Mutating a minibinder against the mRNA interferase YafQ

The target was the mRNA interferase YafQ from Chlamydiota.

Target sequence: MLKPKNTKQFKKDLKKYEHNKLILKELYLVIAYLLNEQVLPNQYRDHALLGNWQGRRECHIKNDTLLIYKLLPEERAIRFERIGSHSEVLNM

Starting binder: MELVIEITESENNTLITISVTSKDEKEVREVARKMKKIKDKVDDPEIIISLVFSKLKDGSYQVVIDVLYPKTNESDAYINLLGGLFDLLFELQ

Computed backbone of the complex, before any changes:
Amino acid sequence: MLKPKNTKQFKKDLKKYEHNKLILKELYLVIAYLLNEQVLPNQYRDHALLGNWQGRRECHIKNDTLLIYKLLPEERAIRFERIGSHSEVLNM
Amino acid sequence: MELVIEITESENNTLITISVTSKDEKEVREVARKMKKIKDKVDDPEIIISLVFSKLKDGSYQVVIDVLYPKTNESDAYINLLGGLFDLLFELQ
């Protein structure tokens, strides 16, 4: 599996969801798919970001909640960077 | 240390399997102890957990945790279990 990494901001973002069962259930399943390099089901609409976020990817955990991550192929790693709404994570 | 995660989905259930393999017995036993501590906090009969420590034929040691749960399960126990296991995986990297 890929080596999982997270940012300090991801840990802060994630704490906002600690009581949101629906989001956490989907998030942990998505993380498992990504660590195992499995193709995400189409519902998660996983895709590359452009512009200021070039090199990052996003997927839709549920509704307006996004997971922002970066693949680090030379290290065989994945870095989870943000979780939150479009305005929270894409207005950085 | 070699870490593997697998996901198997059926119509009604999700199975997540995490395995940790190393030639260092103390290292694998410490992971097994942490996994057992996380498992023992789970109090939900719908969540089926198997935790197995083994010595492999090549002389390495392995711990495997299987987590089987219904897709309809909405308890905090399942989320705390997966959160704890992923925190452990992040720590091991």

All structures and binding effects described here were predicted by computer, and none was measured in a lab.

The first variant, D76P/L89G, changed two residues in the binder's second helix. D76 had formed a salt bridge with target K21, and L89 had rested against target M1. The pair was predicted to be severely damaging, so the starting binder remained the working design. No reliable bound arrangement emerged. Proline and glycine can both destabilize a helix, but their effects could not be separated here.

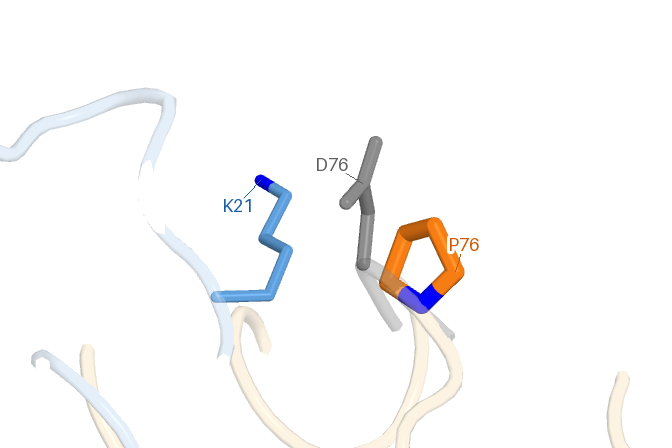
D76P beside target K21, with the old side chain in gray, the new one in orange and the target in blue. The close-ups each come from a single predicted structure, whose polar contacts are dashed; the text counts only contacts that most of the models share.

I7P altered the binder's first strand, where isoleucine had touched target A32 and Y33. It outperformed the start in silico and became the working design. Proline kept both contacts and added target Q38. Binder I79 also reached target Y28, although binder I5 lost its packing and hydrogen bond with target N36. A more compact nonpolar residue may have fitted better against the target helix.

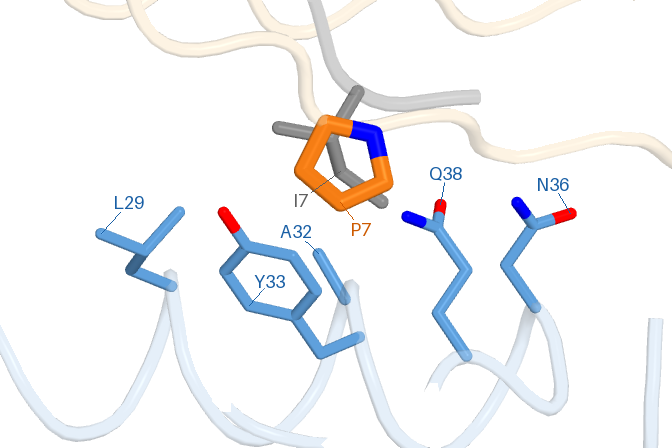
I7P with target L29, A32, Y33, N36 and Q38.

E9F, further along that strand, replaced a glutamate that lay against target Y33 and hydrogen-bonded to it. The modelled interface deteriorated sharply, and the mutation was dropped. The binder could no longer be placed with confidence. Phenylalanine cannot replace a carboxylate's hydrogen bond, which was a plausible cause.

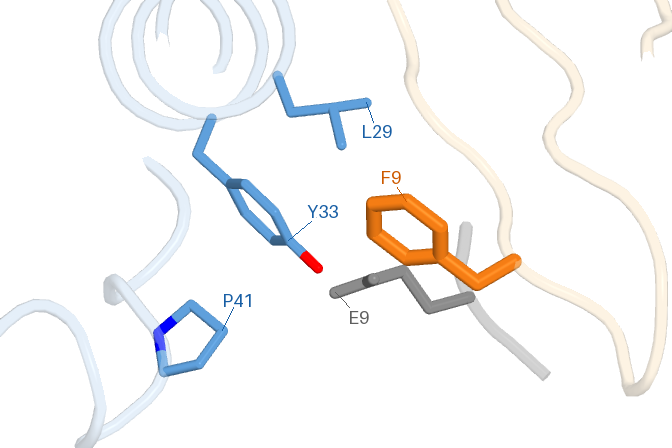
E9F with target L29, Y33 and P41.

K71N changed a binder loop residue that shared a backbone hydrogen bond with target K25. It was predicted to be tolerated, without benefit, and was not kept. Asparagine made the same bond, as might be expected of an interaction through the main chain.

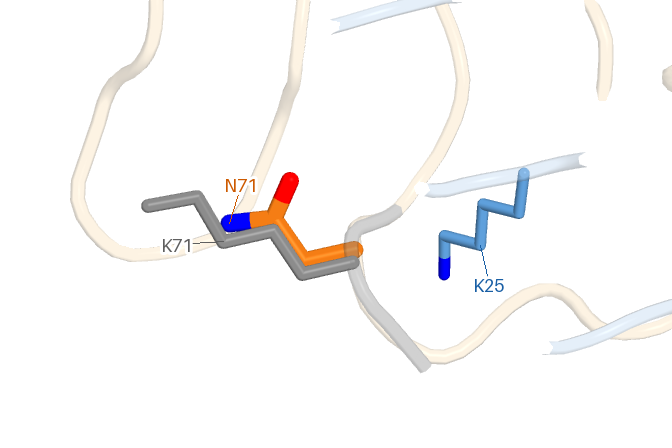
K71N next to target K25.

L89A shortened the helix leucine that touched target M1. This variant badly underperformed the working design in silico, so leucine stayed. Alanine had no consistent target contact, and the backbone hydrogen bond between binder L3 and target M1 disappeared. Binder P7 and I79 also lost target Q38 and Y28, respectively, though binder F90 gained target I31. Leucine's bulk probably helped hold M1 against the binder's first strand.

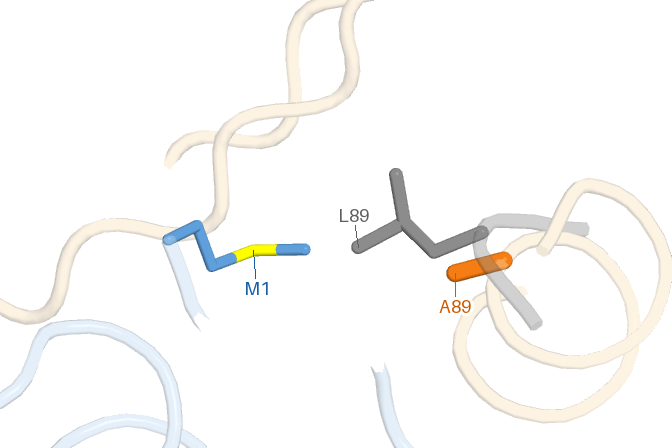
L89A next to target M1.

E9W put tryptophan in place of the glutamate bonded to target Y33. The prediction was strongly unfavorable, and E9 was retained. Tryptophan lay against target L29, with neither the packing nor the hydrogen bond to Y33. Together with E9F, this suggested that aromatic bulk was a poor substitute for a polar partner to that tyrosine.

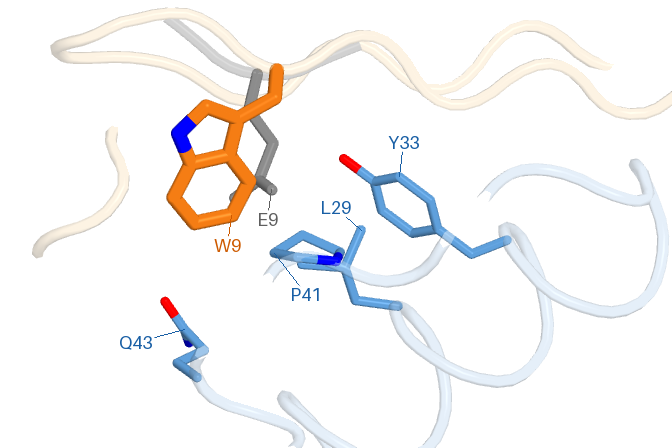
E9W with target L29, Y33, P41 and Q43.

G83R added a side chain to the second helix, where glycine had only grazed target Y28. The modelled interface improved, and the mutation joined the working design. Arginine packed against Y28, while binder I79 lost that contact and binder D76 stopped packing against target K21. Arginine's long chain may have covered the aromatic ring better, and replacing glycine may also have steadied the helix.

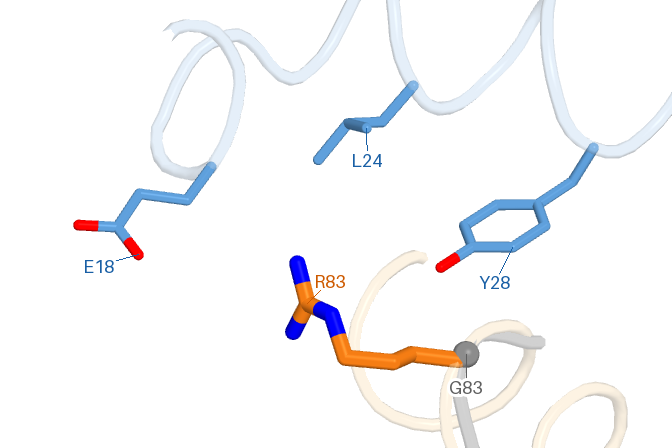
G83R with target E18, L24 and Y28.

K71Y/R83A changed both the loop lysine bonded to target K25 and the arginine lying on target Y28. The combination was predicted to be highly damaging and was discarded. Tyrosine preserved the backbone bond, and binder E9 picked up target L29, but alanine hardly reached Y28. Lost coverage of that ring seemed the likelier cause, although a cost from tyrosine could not be excluded.

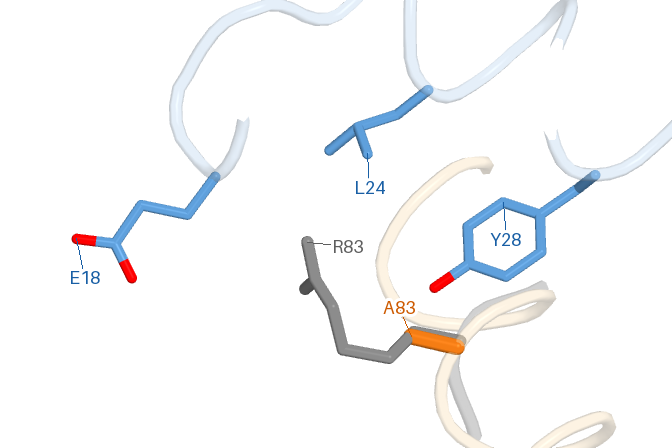
R83A with target E18, L24 and Y28.

Y78W/I79M replaced neighbors in the second helix. Y78 had touched target K25, and I79 had touched target K21, L24 and K25. The variant underperformed in silico, leaving the working design unchanged. Tryptophan still met K25, whereas methionine kept only K21 and L24. Flexible methionine may have filled the site less well, or tryptophan may have been too bulky.

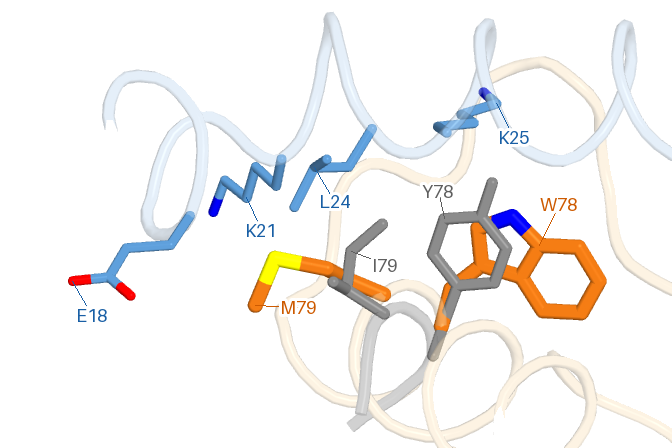
Y78W/I79M with target E18, K21, L24 and K25.

V4G removed a first-strand side chain that had only brushed target N36. It was predicted to be advantageous and was carried forward. Glycine made marginal contact with target M1, and binder Q93 lost a hydrogen bond to the backbone of target L2. These contacts did not explain the gain.

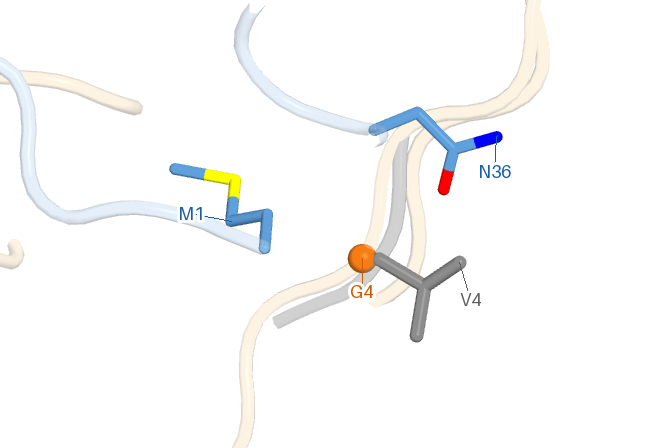
V4G with target M1 and N36.

P7N placed a polar amide where proline had met target A32, Y33 and Q38. The modelled interface deteriorated greatly, so proline remained. Asparagine touched target L29, A32 and Y33. Binder L3 lost its backbone bond to target M1, and binder E9 shifted its packing from Y33 to L29, while binder F90 gained target F80. An amide probably suited this largely nonpolar patch poorly and may have displaced the strand.

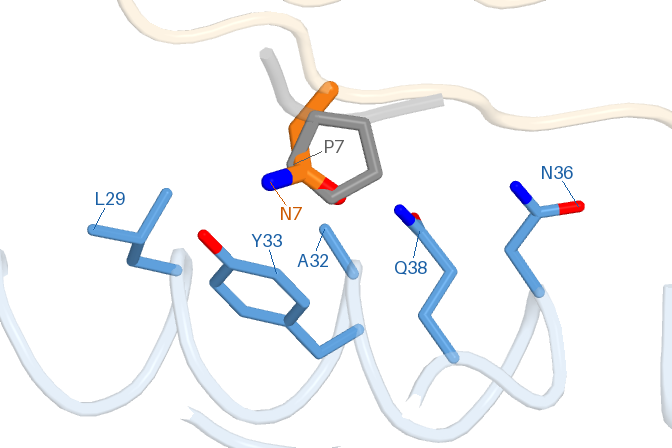
P7N with target L29, A32, Y33, N36 and Q38.

E6K/Y78L reversed a first-strand charge at the fringe of target N36 and Q38 and replaced the helix tyrosine lying against target K25. The pair outperformed the working design in silico, and both mutations were adopted. Lysine stayed just as peripheral, leucine kept the K25 contact, and binder F90 gained target F80. Neither mutation could be credited alone, but packing on K25 evidently did not require an aromatic ring.

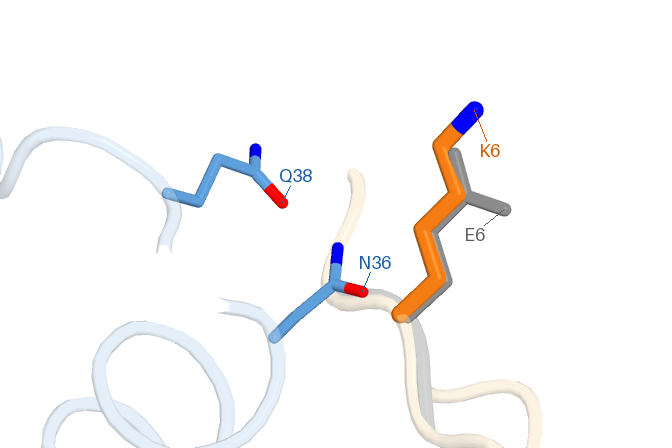
E6K with target N36 and Q38.

P7V exchanged the proline on target A32, Y33 and Q38 for valine. It performed about equally in silico and was not adopted. Valine touched target L29, A32 and Y33 and made a backbone hydrogen bond with Q38. Binder I5 regained its bond to target N36, and binder F86 gained target A32, yet the added contacts brought no net advantage. Across the residues tried, this position seemed to prefer compact and nonpolar ones.

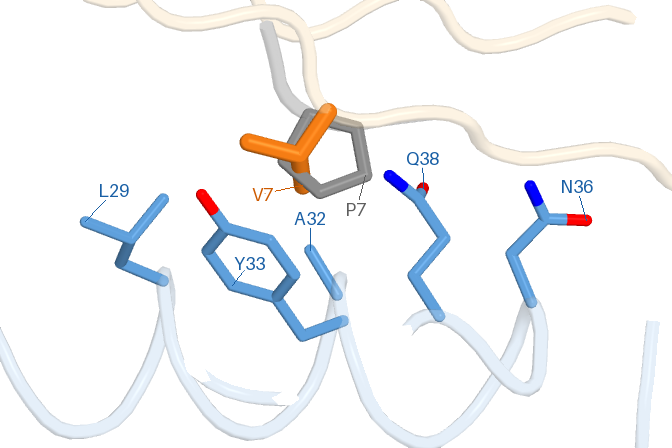
P7V with target L29, A32, Y33, N36 and Q38.

L3V trimmed a first-strand residue that packed against target M1 and paired with its backbone. The mutation was predicted to be neutral, and leucine was kept. Valine preserved both interactions, suggesting that a slightly smaller hydrophobic side chain was enough.

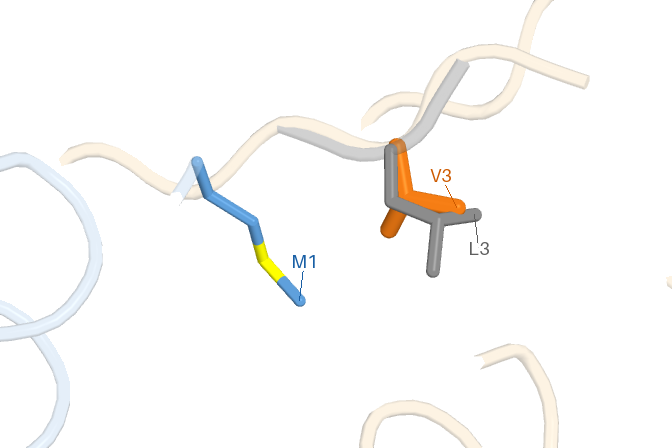
L3V next to target M1.

E74K reversed the charge of a binder loop residue joined to target K21 by a backbone hydrogen bond. The modelled interface neither improved nor deteriorated appreciably, so E74 stayed. Lysine kept the bond and touched target L22, while binder F90 lost target F80. A main-chain interaction presumably depended little on side-chain charge.

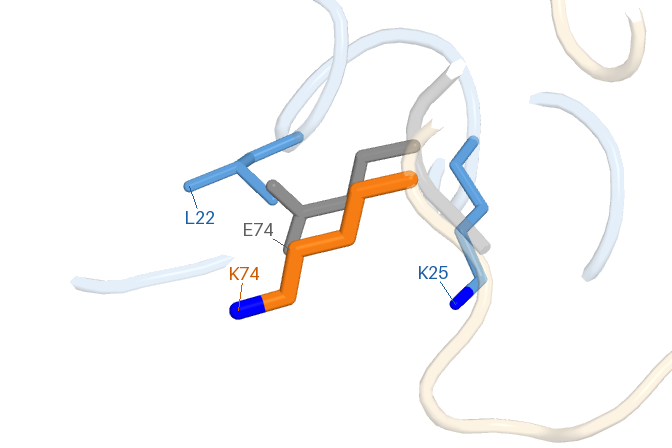
E74K with target L22 and K25.

D76E lengthened the helix aspartate that formed the salt bridge with target K21. It was predicted to be tolerated but offered no gain and was left out. Glutamate scarcely contacted K21, and binder E74 lost its backbone bond to that lysine. These polar links apparently contributed little in this design.

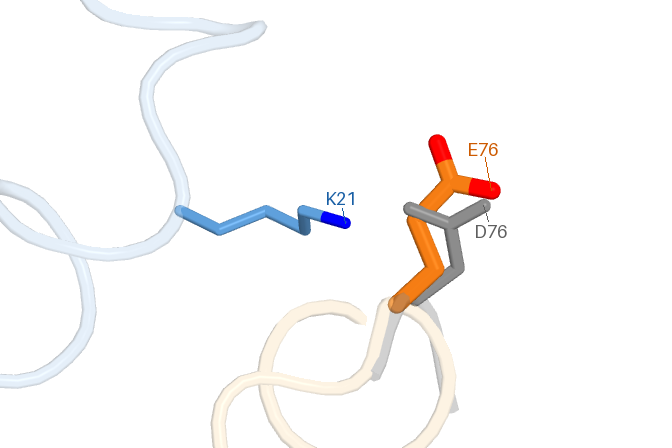
D76E next to target K21.

The best design overall carried V4G/E6K/I7P/Y78L/G83R. It far outperformed the start in silico, and its interface was predicted with confidence.

Final binder: MELGIKPTESENNTLITISVTSKDEKEVREVARKMKKIKDKVDDPEIIISLVFSKLKDGSYQVVIDVLYPKTNESDALINLLRGLFDLLFELQ

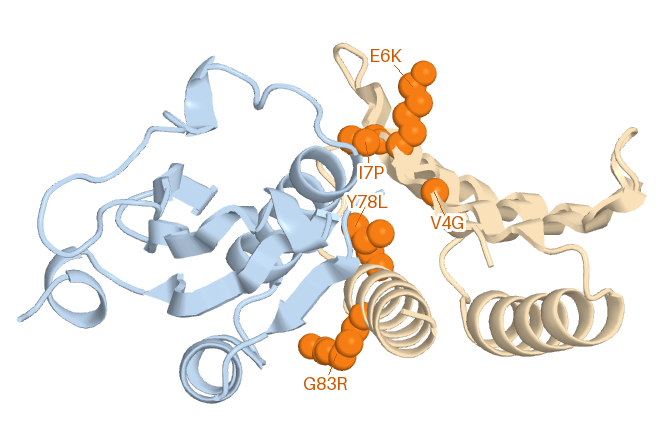
The final complex, with the target in pale blue, the binder in pale orange and side chains that differ from the start as orange spheres.

The predictions favored a binder that laid a strand and a helix against the target through mostly nonpolar contacts. On the strand, that meant leucine or valine at position 3 pairing with target M1, and I5 against target M1, A32 and L35. Position 7 did best with proline or valine over target A32 and Y33, and position 9 with glutamate hydrogen-bonded to Y33.

On the helix, they favored L78 and I79 against target K25, leucine at 89 on target M1, and arginine at 83, which covered target Y28 and in the final model also bonded to the backbone of target E18. Binder L82 and F86 added packing on Y28, and binder F90 met target P4, N6, I31 and F80, though these positions were never varied. Asparagine at 71, lysine at 74 and glutamate at 76 made little difference.

The predictions argued against large aromatics at binder position 9, asparagine at 7 and very small residues at 89. Proline at 76, alanine at 83 and Y78W/I79M also looked best avoided, although that evidence came only from paired mutations.